Target, a bacterial ArsR/SmtB family metalloregulator: MQNEAALFKVLSDQTRLRMAVLLASHGETCVCRLAEALDEPDYKVSRHLGIMRSSGMVEARREGTWMYYKLVEPRHRLEECLQGCFRDCLAKHKTIKADMNRLEKATCAK

Starting antibody Fv: VH: EVQLVESGGGLVQPGGSLRLSCAASGFTDSSYVIHWVRQAPGKGLEWVARIILSEPYARYADSVKGRFTISADTSKNTAYLQMNSLRAEDTAVYYCSRLLMIGSKYTVVWGQGTLVTVSS VL: DIQMTQSPSSLSASVGDRVTITCRASQDIGYRFAWYQQKPGKAPKLLIYSADFLASGVPSRFSGSRSGTDFTLTISSLQPEDFATYYCQQKWSFTPTFGQGTKVEIK

Predicted starting complex, target first:
């Protein structure tokens, strides 16, 4: 149960939970768009993404000058159920709708 | 070097059963999901089922629920599609597929397909 | 159920033409979307993932875009090897359904 408990511990932080829901709903995106979505500085978002990556929740790839993050393809039933819940339950939350609107409008101008 | 190979297709009467295999080889990553996709003659692609290999958990299209069962043998990197109560509309080429990352880009590996014909 | 509706169902075009195919999702699916190419007798081939990224080995004349629930595949200058059927796929759910296909034929 250590790996499962670690997943929930990562999700207990509100910023990381919001990013998990955005990645589940929007799909793969870069740090700057997530930062604009959350209205948070890039360095803070990058730190949280690092925690999520270390827990095995997200994977990263480089495309040009940007790092892109996505939720891992589900490796077991728990991960699939969580990702489904993010899209089907939490995506309708007013906070997530506001985050998603900012994500859609993000330009990553700097 | 990476390969998916379907097998087990053939001719079967309506109401019959058939078991398809999807054997994976050459994969070095930890991709855990195999999909089955079918294509009836002259028709489009239809997603059928998928399974998570490492902790087998399956999902099915509505058109096959209750009739098809997907399973896996993780020691052989093989997924199976057990097809029961077959109908004429199940006639199709059946493909399996897996996601793969090459460098920093994704692709999908497909098998060659195996033909299932359901006719009296 | 997420329905993916492609338009047109078929089209005729000449080598060198700019070709545009569209796919509409029945709900918001973000960028959880892919385009595939299929030639007769062959398995499908991934062209575009995440709505606008080229898959490995795909020529740059292919591009994808999203506007809301509308997704577009563009071939900037059609080549002889591009005559094929194209399918969209939603990847929002864990039951990733396809559109009905668009056949691109030689004029």
């Amino acid at each position: 149960m250590q790996n499962e408990a670690a997943l929930f511990k990562v999700l207990s932080d509100q910023t990381r939970l919001r990013m998990a829901v955005l990645l589940a709903s929007h799909g793969e995106t870069c740090v700057c768009r997530l930062a604009e979505a959350l209205d948070e500085p890039d360095y803070k978002v990058s730190r949280h993404l690092g925690i999520m990556r270390s827990s095995g929740m997200v994977e990263a790839r480089r495309e040009g000058t940007w790092m892109y993050y996505k939720l891992v393809e589900p490796r077991h039933r728990l991960e699939e159920c969580l990702q489904g819940c993010f899209r089907d339950c939490l995506a309708k939350h007013k906070t997530i709708k506001a985050d998603m609107n900012r994500l859609e409008k993000a330009t990553c101008a700097k | 070097e990476v390969q998916l190979v379907e097998s087990g297709g053939g001719l079967v009467q309506p109401g019959g059963s058939l078991r398809l295999s999807c054997a994976a080889s050459g994969f070095t990553d930890s991709s855990y999901v195999i999909h089955w996709v079918r294509q009836a003659p002259g028709k489009g692609l239809e997603w059928v089922a998928r399974i998570i290999l490492s902790e087998p958990y399956a999902r099915y299209a509505d058109s096959v629920k209750g009739r098809f069962t997907i399973s896996a043998d993780t020691s052989k990197n093989t997924a199976y599609l057990q097809m029961n109560s077959l109908r004429a509309e199940d006639t199709a080429v059946y493909y399996c597929s897996r996601l793969l990352m090459i460098g920093s880009k994704y692709t999908v590996v497909w098998g060659q397909g195996t033909l299932v014909t359901v006719s009296s | 159920d997420i329905q993916m509706t492609q338009s047109p169902s078929s089209l005729s075009a000449s080598v060198g033409d700019r070709v545009t195919i569209t796919c509409r999702a029945s709900q918001d699916i973000g960028y959880r979307f892919a385009w595939y190419q299929q030639k007769p007798g062959k398995a499908p081939k991934l062209l575009i993932y995440s709505a606008d990224f080229l898959a490995s080995g795909v020529p740059s004349r292919f591009s994808g875009s999203r506007s809301g629930t509308d997704f577009t595949l563009t071939i900037s200058s059609l080549q002889p090897e591009d005559f094929a059927t194209y399918y969209c796929q939603q990847k929002w759910s864990f039951t990733p359904t396809f559109g009905q296909g668009t056949k691109v034929e030689i004029k």

The target site takes in a helix end and loop (L23 to E28), a strand surface (E59 to K70), another loop (E73 to H76) and helical residues including R77, E80 and R87. Antibody residues are numbered sequentially along each chain. All structures and binding effects described here are computed, not measured. Each variant is built on and compared with the incumbent, the best design so far.

The first variant combines heavy-chain K105->Y with light-chain I29->V and F94->Y, and predicted affinity is much lower. Heavy-chain K105 forms a salt bridge with target E63, which tyrosine cannot keep. Light-chain F94 rests on target P74, E80 and R87, while I29 only grazes the target. The variant yields no reliable pose, so its new contacts are unknown.

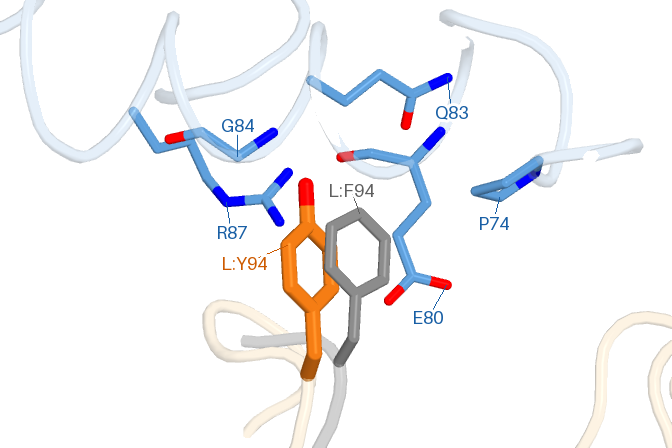
Light-chain F94->Y overlaid on the earlier pose near target P74, E80 and R87, with the old side chain gray, the new one orange and target residues blue. In every panel, a dashed line is a polar contact in that particular model; the text goes by what most predictions agree on, which may be fewer bonds.

Heavy-chain Y57->F is predicted to be neutral. Either ring lies against target R77 and E80, suggesting that the hydroxyl adds little. The starting design remains the incumbent.

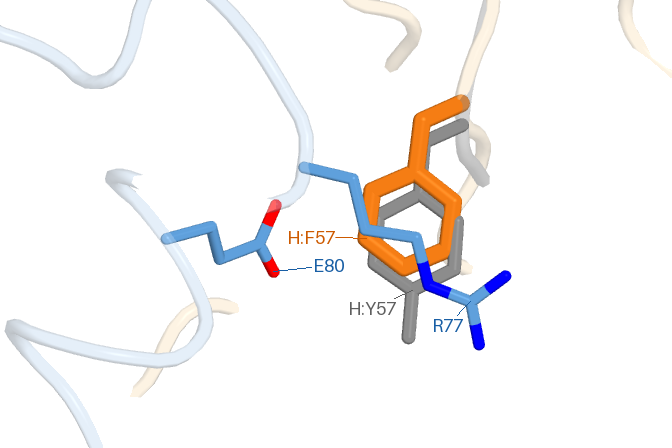
Heavy-chain Y57->F beside target R77 and E80.

Heavy-chain V33->A and S104->K, together with light-chain F53->L and W92->E, are predicted to impair binding severely. The changes shrink side chains that cover target E73 (heavy-chain V33), E63 and Y68 (light-chain F53), and S25 and R87 (light-chain W92). They also put a long cation where serine hydrogen-bonds to target R61 and R62. Lost packing is a plausible cause, but no dependable pose emerges.

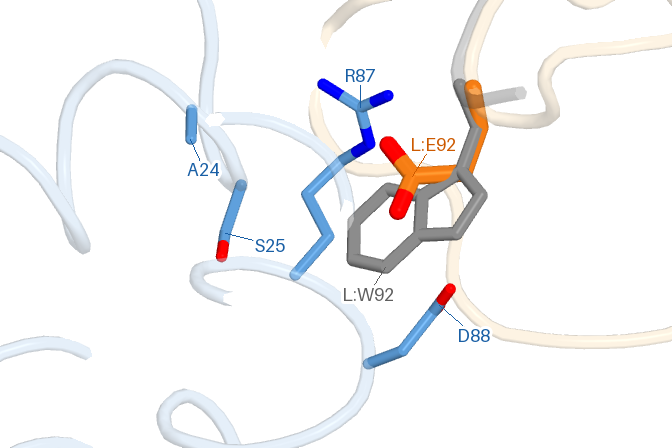
Light-chain W92->E overlaid on the earlier pose near target S25 and R87.

With heavy-chain R50->Y, I52->K, R59->N and K105->Y, predicted binding is greatly reduced. Heavy-chain R50 and R59 both pair with target E80, and K105 with target E63, so these salt bridges all go at once. Lysine also brings charge to where I52 fits against the target's P74 to H76 loop. The model cannot place this variant with confidence.

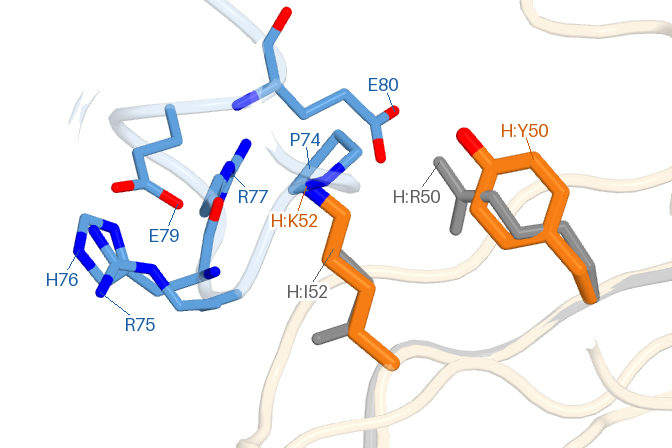
Heavy-chain I52->K and R50->Y overlaid on the earlier pose near target P74, R75, H76 and E80.

Heavy-chain V33->K and I52->V plus light-chain G30->T and F53->M are expected to reduce affinity sharply. Lysine might in principle pair with target E73, but it needs more room than valine. The other changes trim the heavy-chain contact with the target's P74 to H76 loop, add bulk near target H26 and take a ring off target Y68. Without a credible pose, the cause stays open.

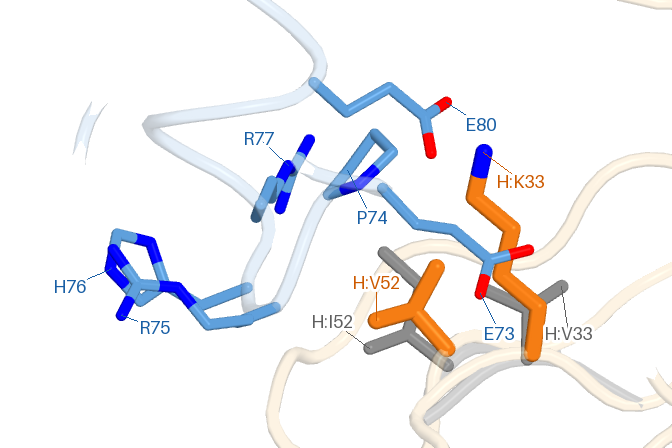
Heavy-chain I52->V and V33->K overlaid on the earlier pose near target E73 to H76.

Heavy-chain E55->D is predicted to improve binding. Glutamate only leans on target H76, whereas aspartate keeps that contact and adds a hydrogen bond to the target R77 backbone. The charge is the same, so the shorter side chain probably positions its carboxylate better. This variant becomes the incumbent.

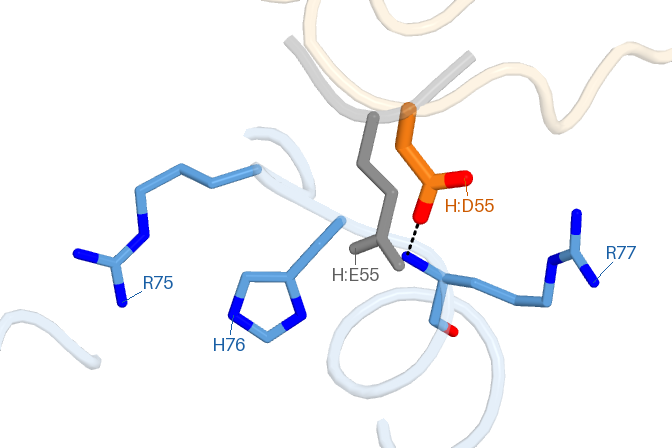
Heavy-chain E55->D beside target R75, H76 and R77.

For heavy-chain Y32->L, Y57->E and Y106->M with light-chain Y31->V, predicted affinity is far lower. In the incumbent these tyrosines lie, respectively, against target R75, R77 and E80, R61 and K70, and H26. Flat rings suit the long side chains of such residues, and removing them together may cost too much surface. No trustworthy pose is found.

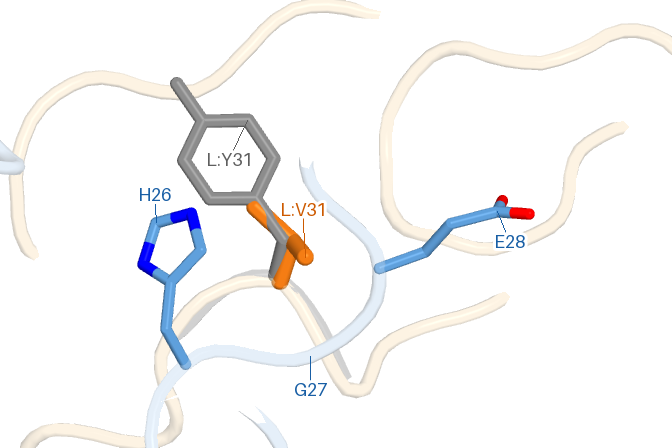
Light-chain Y31->V near target H26, G27 and E28.

The set of heavy-chain Y32->R, Y57->Q, S104->Q and Y106->W is predicted to be strongly deleterious. In the heavy chain, R32 gives up tyrosine's contact with target R75, and Q57 hydrogen-bonds to target R77 but leaves E80. Q104 preserves serine's bonds. W106 trades a hydrogen bond to target E59 for one to E28 and comes off R61. The new polar contacts apparently fail to repay the lost packing.

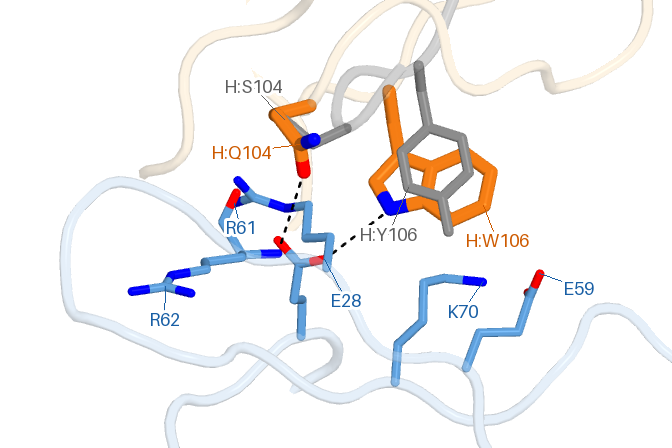
Heavy-chain Y106->W and S104->Q among target E28, E59, R61, R62 and K70.

Heavy-chain I52->T is expected to reduce affinity. Isoleucine spans target P74, R75 and H76, while threonine touches only R75 and hydrogen-bonds to its backbone. Nearby, heavy-chain H35 and R50 gain hydrogen bonds, but D55 loses its bond to target R77. This isolated change suggests that nonpolar bulk at position 52 is worth more than extra polar contacts.

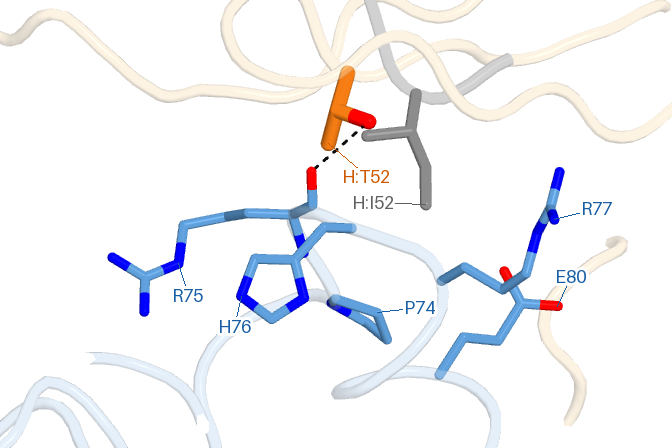
Heavy-chain I52->T against target P74, R75 and H76.

Combining heavy-chain I52->Q with light-chain Y31->R and F94->L leaves predicted binding much reduced. Heavy-chain I52 and light-chain F94 both cover target P74, and light-chain Y31 sits against target H26. The replacements are more polar or smaller and may fit these surfaces poorly, although the pose is too uncertain to tell.

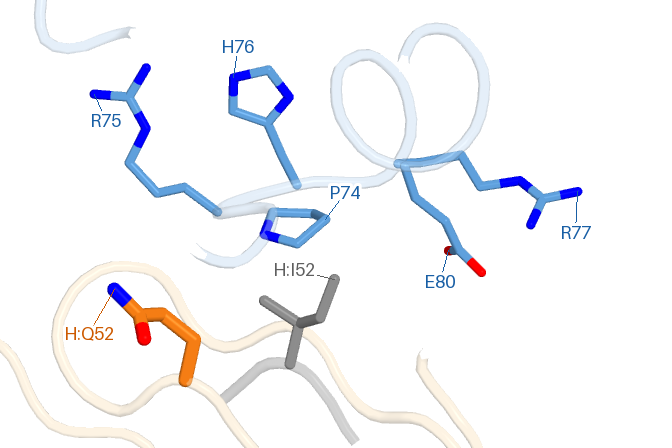
Heavy-chain I52->Q near target P74, R75 and H76.

Heavy-chain Y57->V and L99->I with light-chain I29->Y and F94->W are predicted to impair binding heavily. The heavy-chain changes remove the ring on target R77 and E80 and reshape a contact with target E73. Both light-chain changes add bulk, near target S25 and P74 respectively. Crowding is possible, but there is no reliable pose to confirm it.

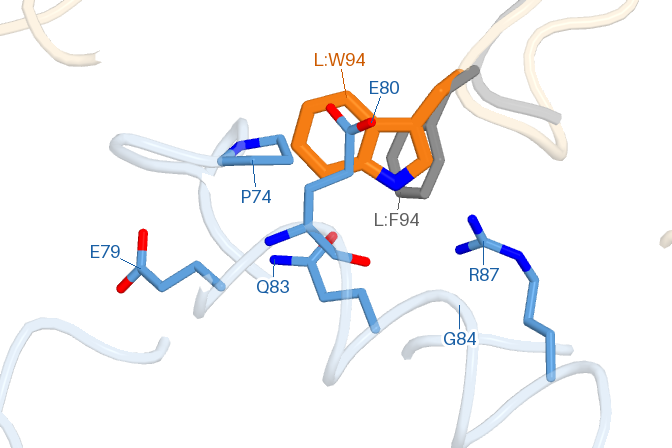
Light-chain F94->W overlaid on the earlier pose near target P74, E80 and R87.

With heavy-chain Y57->F and S104->T and light-chain R32->Y, predicted affinity is higher. Light-chain R32 sits close to target R87, like charge against like. Tyrosine removes that repulsion, hydrogen-bonds to target R87 and the L23 and A24 backbone, and nestles against A24, H26 and G27. In the heavy chain, F57 keeps its contacts, while T104 retains the bond to target R61 but not to R62. The new tyrosine is the likeliest source of the gain, though it is not tested alone. All three changes pass into the incumbent.

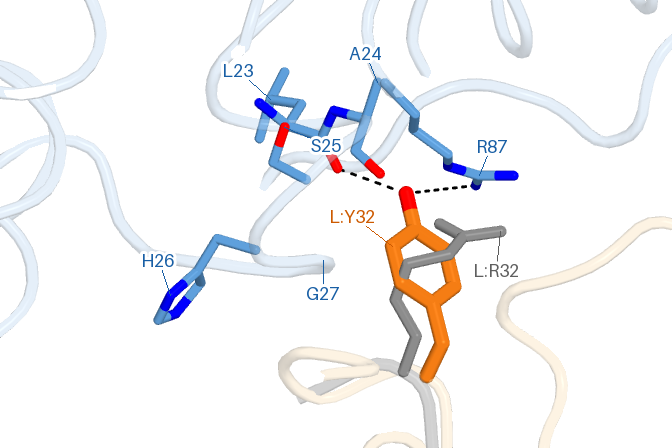
Light-chain R32->Y beside target L23 to G27 and R87.

Heavy-chain I102->G and G103->R with light-chain D52->S and W92->Y are predicted to be beneficial. Only light-chain position 92 touches the target steadily, and tyrosine there keeps tryptophan's packing and backbone hydrogen bond with target R87 while also reaching S25. Elsewhere, heavy-chain M101 settles onto target R61, and light-chain Y32 stops packing against target R87. These small shifts do not clearly explain the gain. All four changes are carried forward.

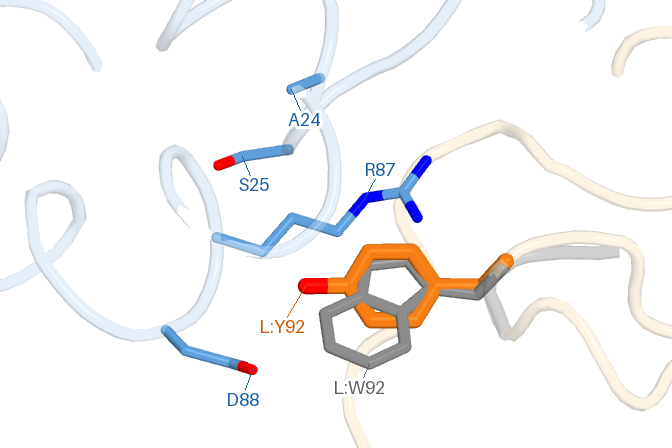
Light-chain W92->Y near target A24, S25 and R87.

Predicted binding is reduced by heavy-chain T104->G with light-chain F53->S and K91->S. Light-chain F53 covers target R61, E63 and Y68, whereas serine offers only a hydrogen bond to R61. Heavy-chain M101 also loses touch with target R61. The other two positions make little or no contact, so the missing ring is a likely, though unisolated, cause.

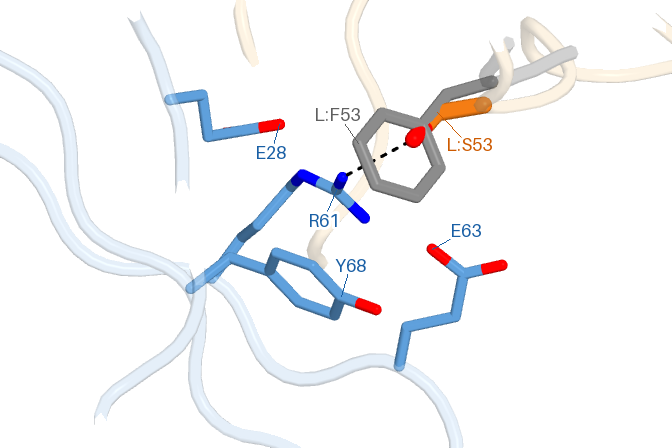
Light-chain F53->S near target R61, E63 and Y68.

Heavy-chain S54->R, D55->N and Y106->S plus light-chain F94->V give a far lower predicted affinity. Heavy-chain R54 and N55 lose the hydrogen bonds to the target backbone at R75 and R77. Heavy-chain S106 no longer reaches target E59, R61 or K70, and light-chain V94 keeps target E80 but not P74. The damage appears to be spread across the interface.

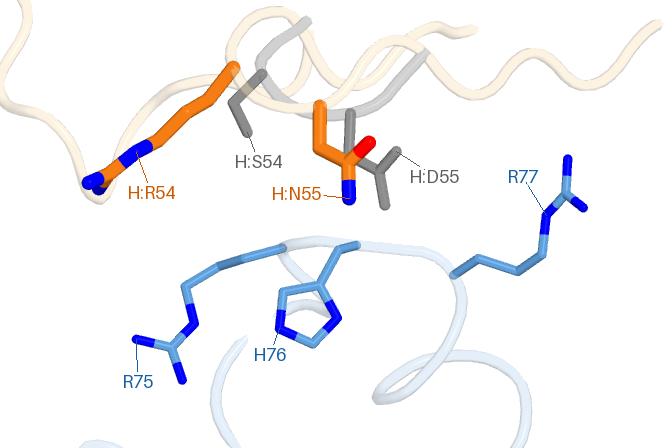
Heavy-chain D55->N and S54->R beside target R75, H76 and R77.

Heavy-chain V33->R and R59->N with light-chain Y31->I and Y92->E are expected to reduce affinity markedly. They replace a compact contact on target E73, remove a salt bridge to target E80 and take rings off target H26 and R87. Arginine near target E73 and glutamate near target R87 look complementary on paper, yet the combination has no convincing pose.

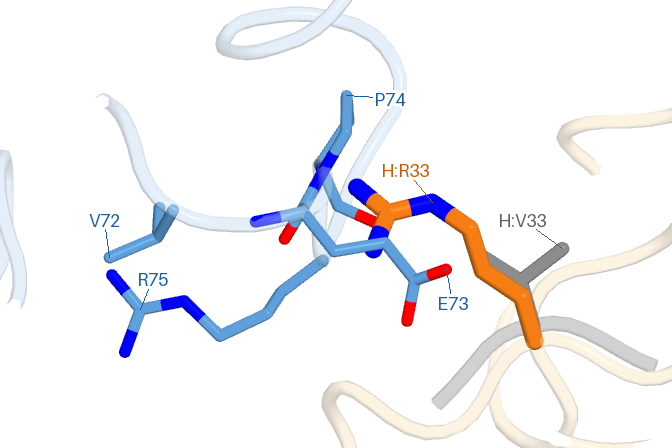
Heavy-chain V33->R overlaid on the earlier pose near target E73, P74 and R75.

Heavy-chain D55->W with light-chain Y31->L, Y32->H and S50->A is predicted to be highly deleterious. Heavy-chain W55 still touches target H76 but lacks the bond to R77. In the light chain, L31 preserves the contacts with target H26, but the shorter H32 loses the hydrogen bonds to target L23 and R87, and A50 cannot bond to target E28. Heavy-chain Y106 also loses target E59 and K70. The eroded hydrogen bonding probably contributes.

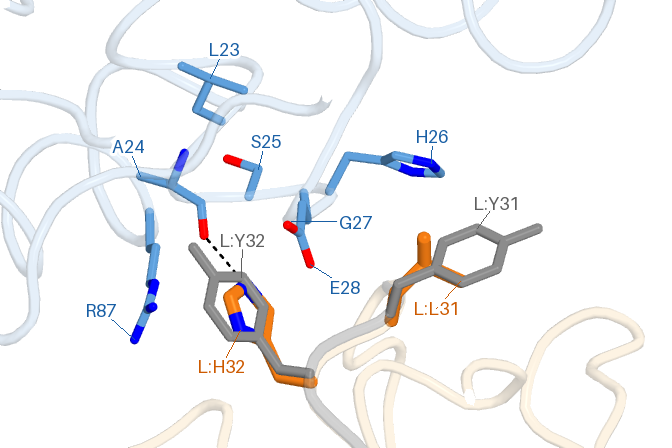
Light-chain Y32->H and Y31->L near target L23 to E28 and R87.

For heavy-chain L99->E with light-chain Y31->Q, Y92->F and F94->L, predicted binding is greatly reduced. Heavy-chain E99 places a negative charge beside target E73, where leucine makes only glancing contact. In the light chain, Q31 adds a hydrogen bond to target H26 and F92 keeps tyrosine's contacts, but L94 slips off target P74. Heavy-chain Y106 again loses target E59 and K70. Repulsion and lost packing may both play a part.

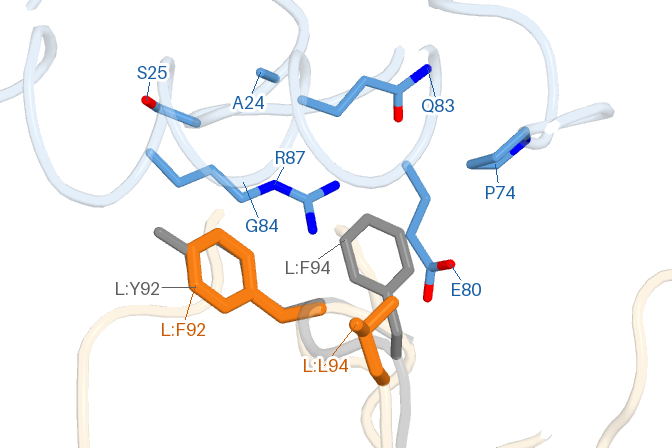
Light-chain Y92->F and F94->L near target S25, P74, E80 and R87.

The best design carries heavy-chain E55->D, Y57->F, I102->G, G103->R and S104->T and light-chain R32->Y, D52->S and W92->Y. Its interface is modelled with confidence, and its predicted affinity is much higher than that of the starting design.

Best design: VH: EVQLVESGGGLVQPGGSLRLSCAASGFTDSSYVIHWVRQAPGKGLEWVARIILSDPFARYADSVKGRFTISADTSKNTAYLQMNSLRAEDTAVYYCSRLLMGRTKYTVVWGQGTLVTVSS VL: DIQMTQSPSSLSASVGDRVTITCRASQDIGYYFAWYQQKPGKAPKLLIYSASFLASGVPSRFSGSRSGTDFTLTISSLQPEDFATYYCQQKYSFTPTFGQGTKVEIK

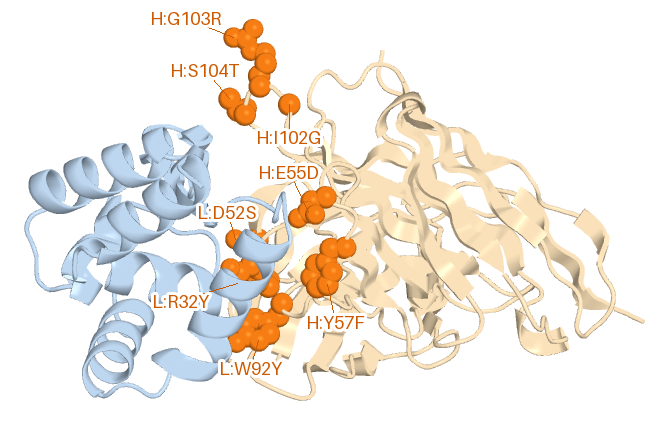
The whole final complex, with the target pale blue, the antibody pale orange and side chains that differ from the start as orange spheres.

Against this target, the predictions favor a heavy chain that grips the P74 to R77 stretch with nonpolar bulk at position 52, serine at 54, a short carboxylate at 55 and either tyrosine or phenylalanine at 57. Single changes support this at 52, 55 and 57, while the remaining advice is inferred from grouped changes and contacts.

The target's acidic residues appear to want cations, with heavy-chain R50 and R59 at E80 and K105 at E63. Its other surfaces seem to suit aromatic rings: heavy-chain Y106 and light-chain F53 on the strands, light-chain Y31 and Y32 around H26, light-chain Y92 at R87 and light-chain F94 at P74.

The predictions argue against like charges beside target R87 or E73, long cations at heavy-chain position 33, and trading broad packing for a small polar side chain, even one that gains a hydrogen bond.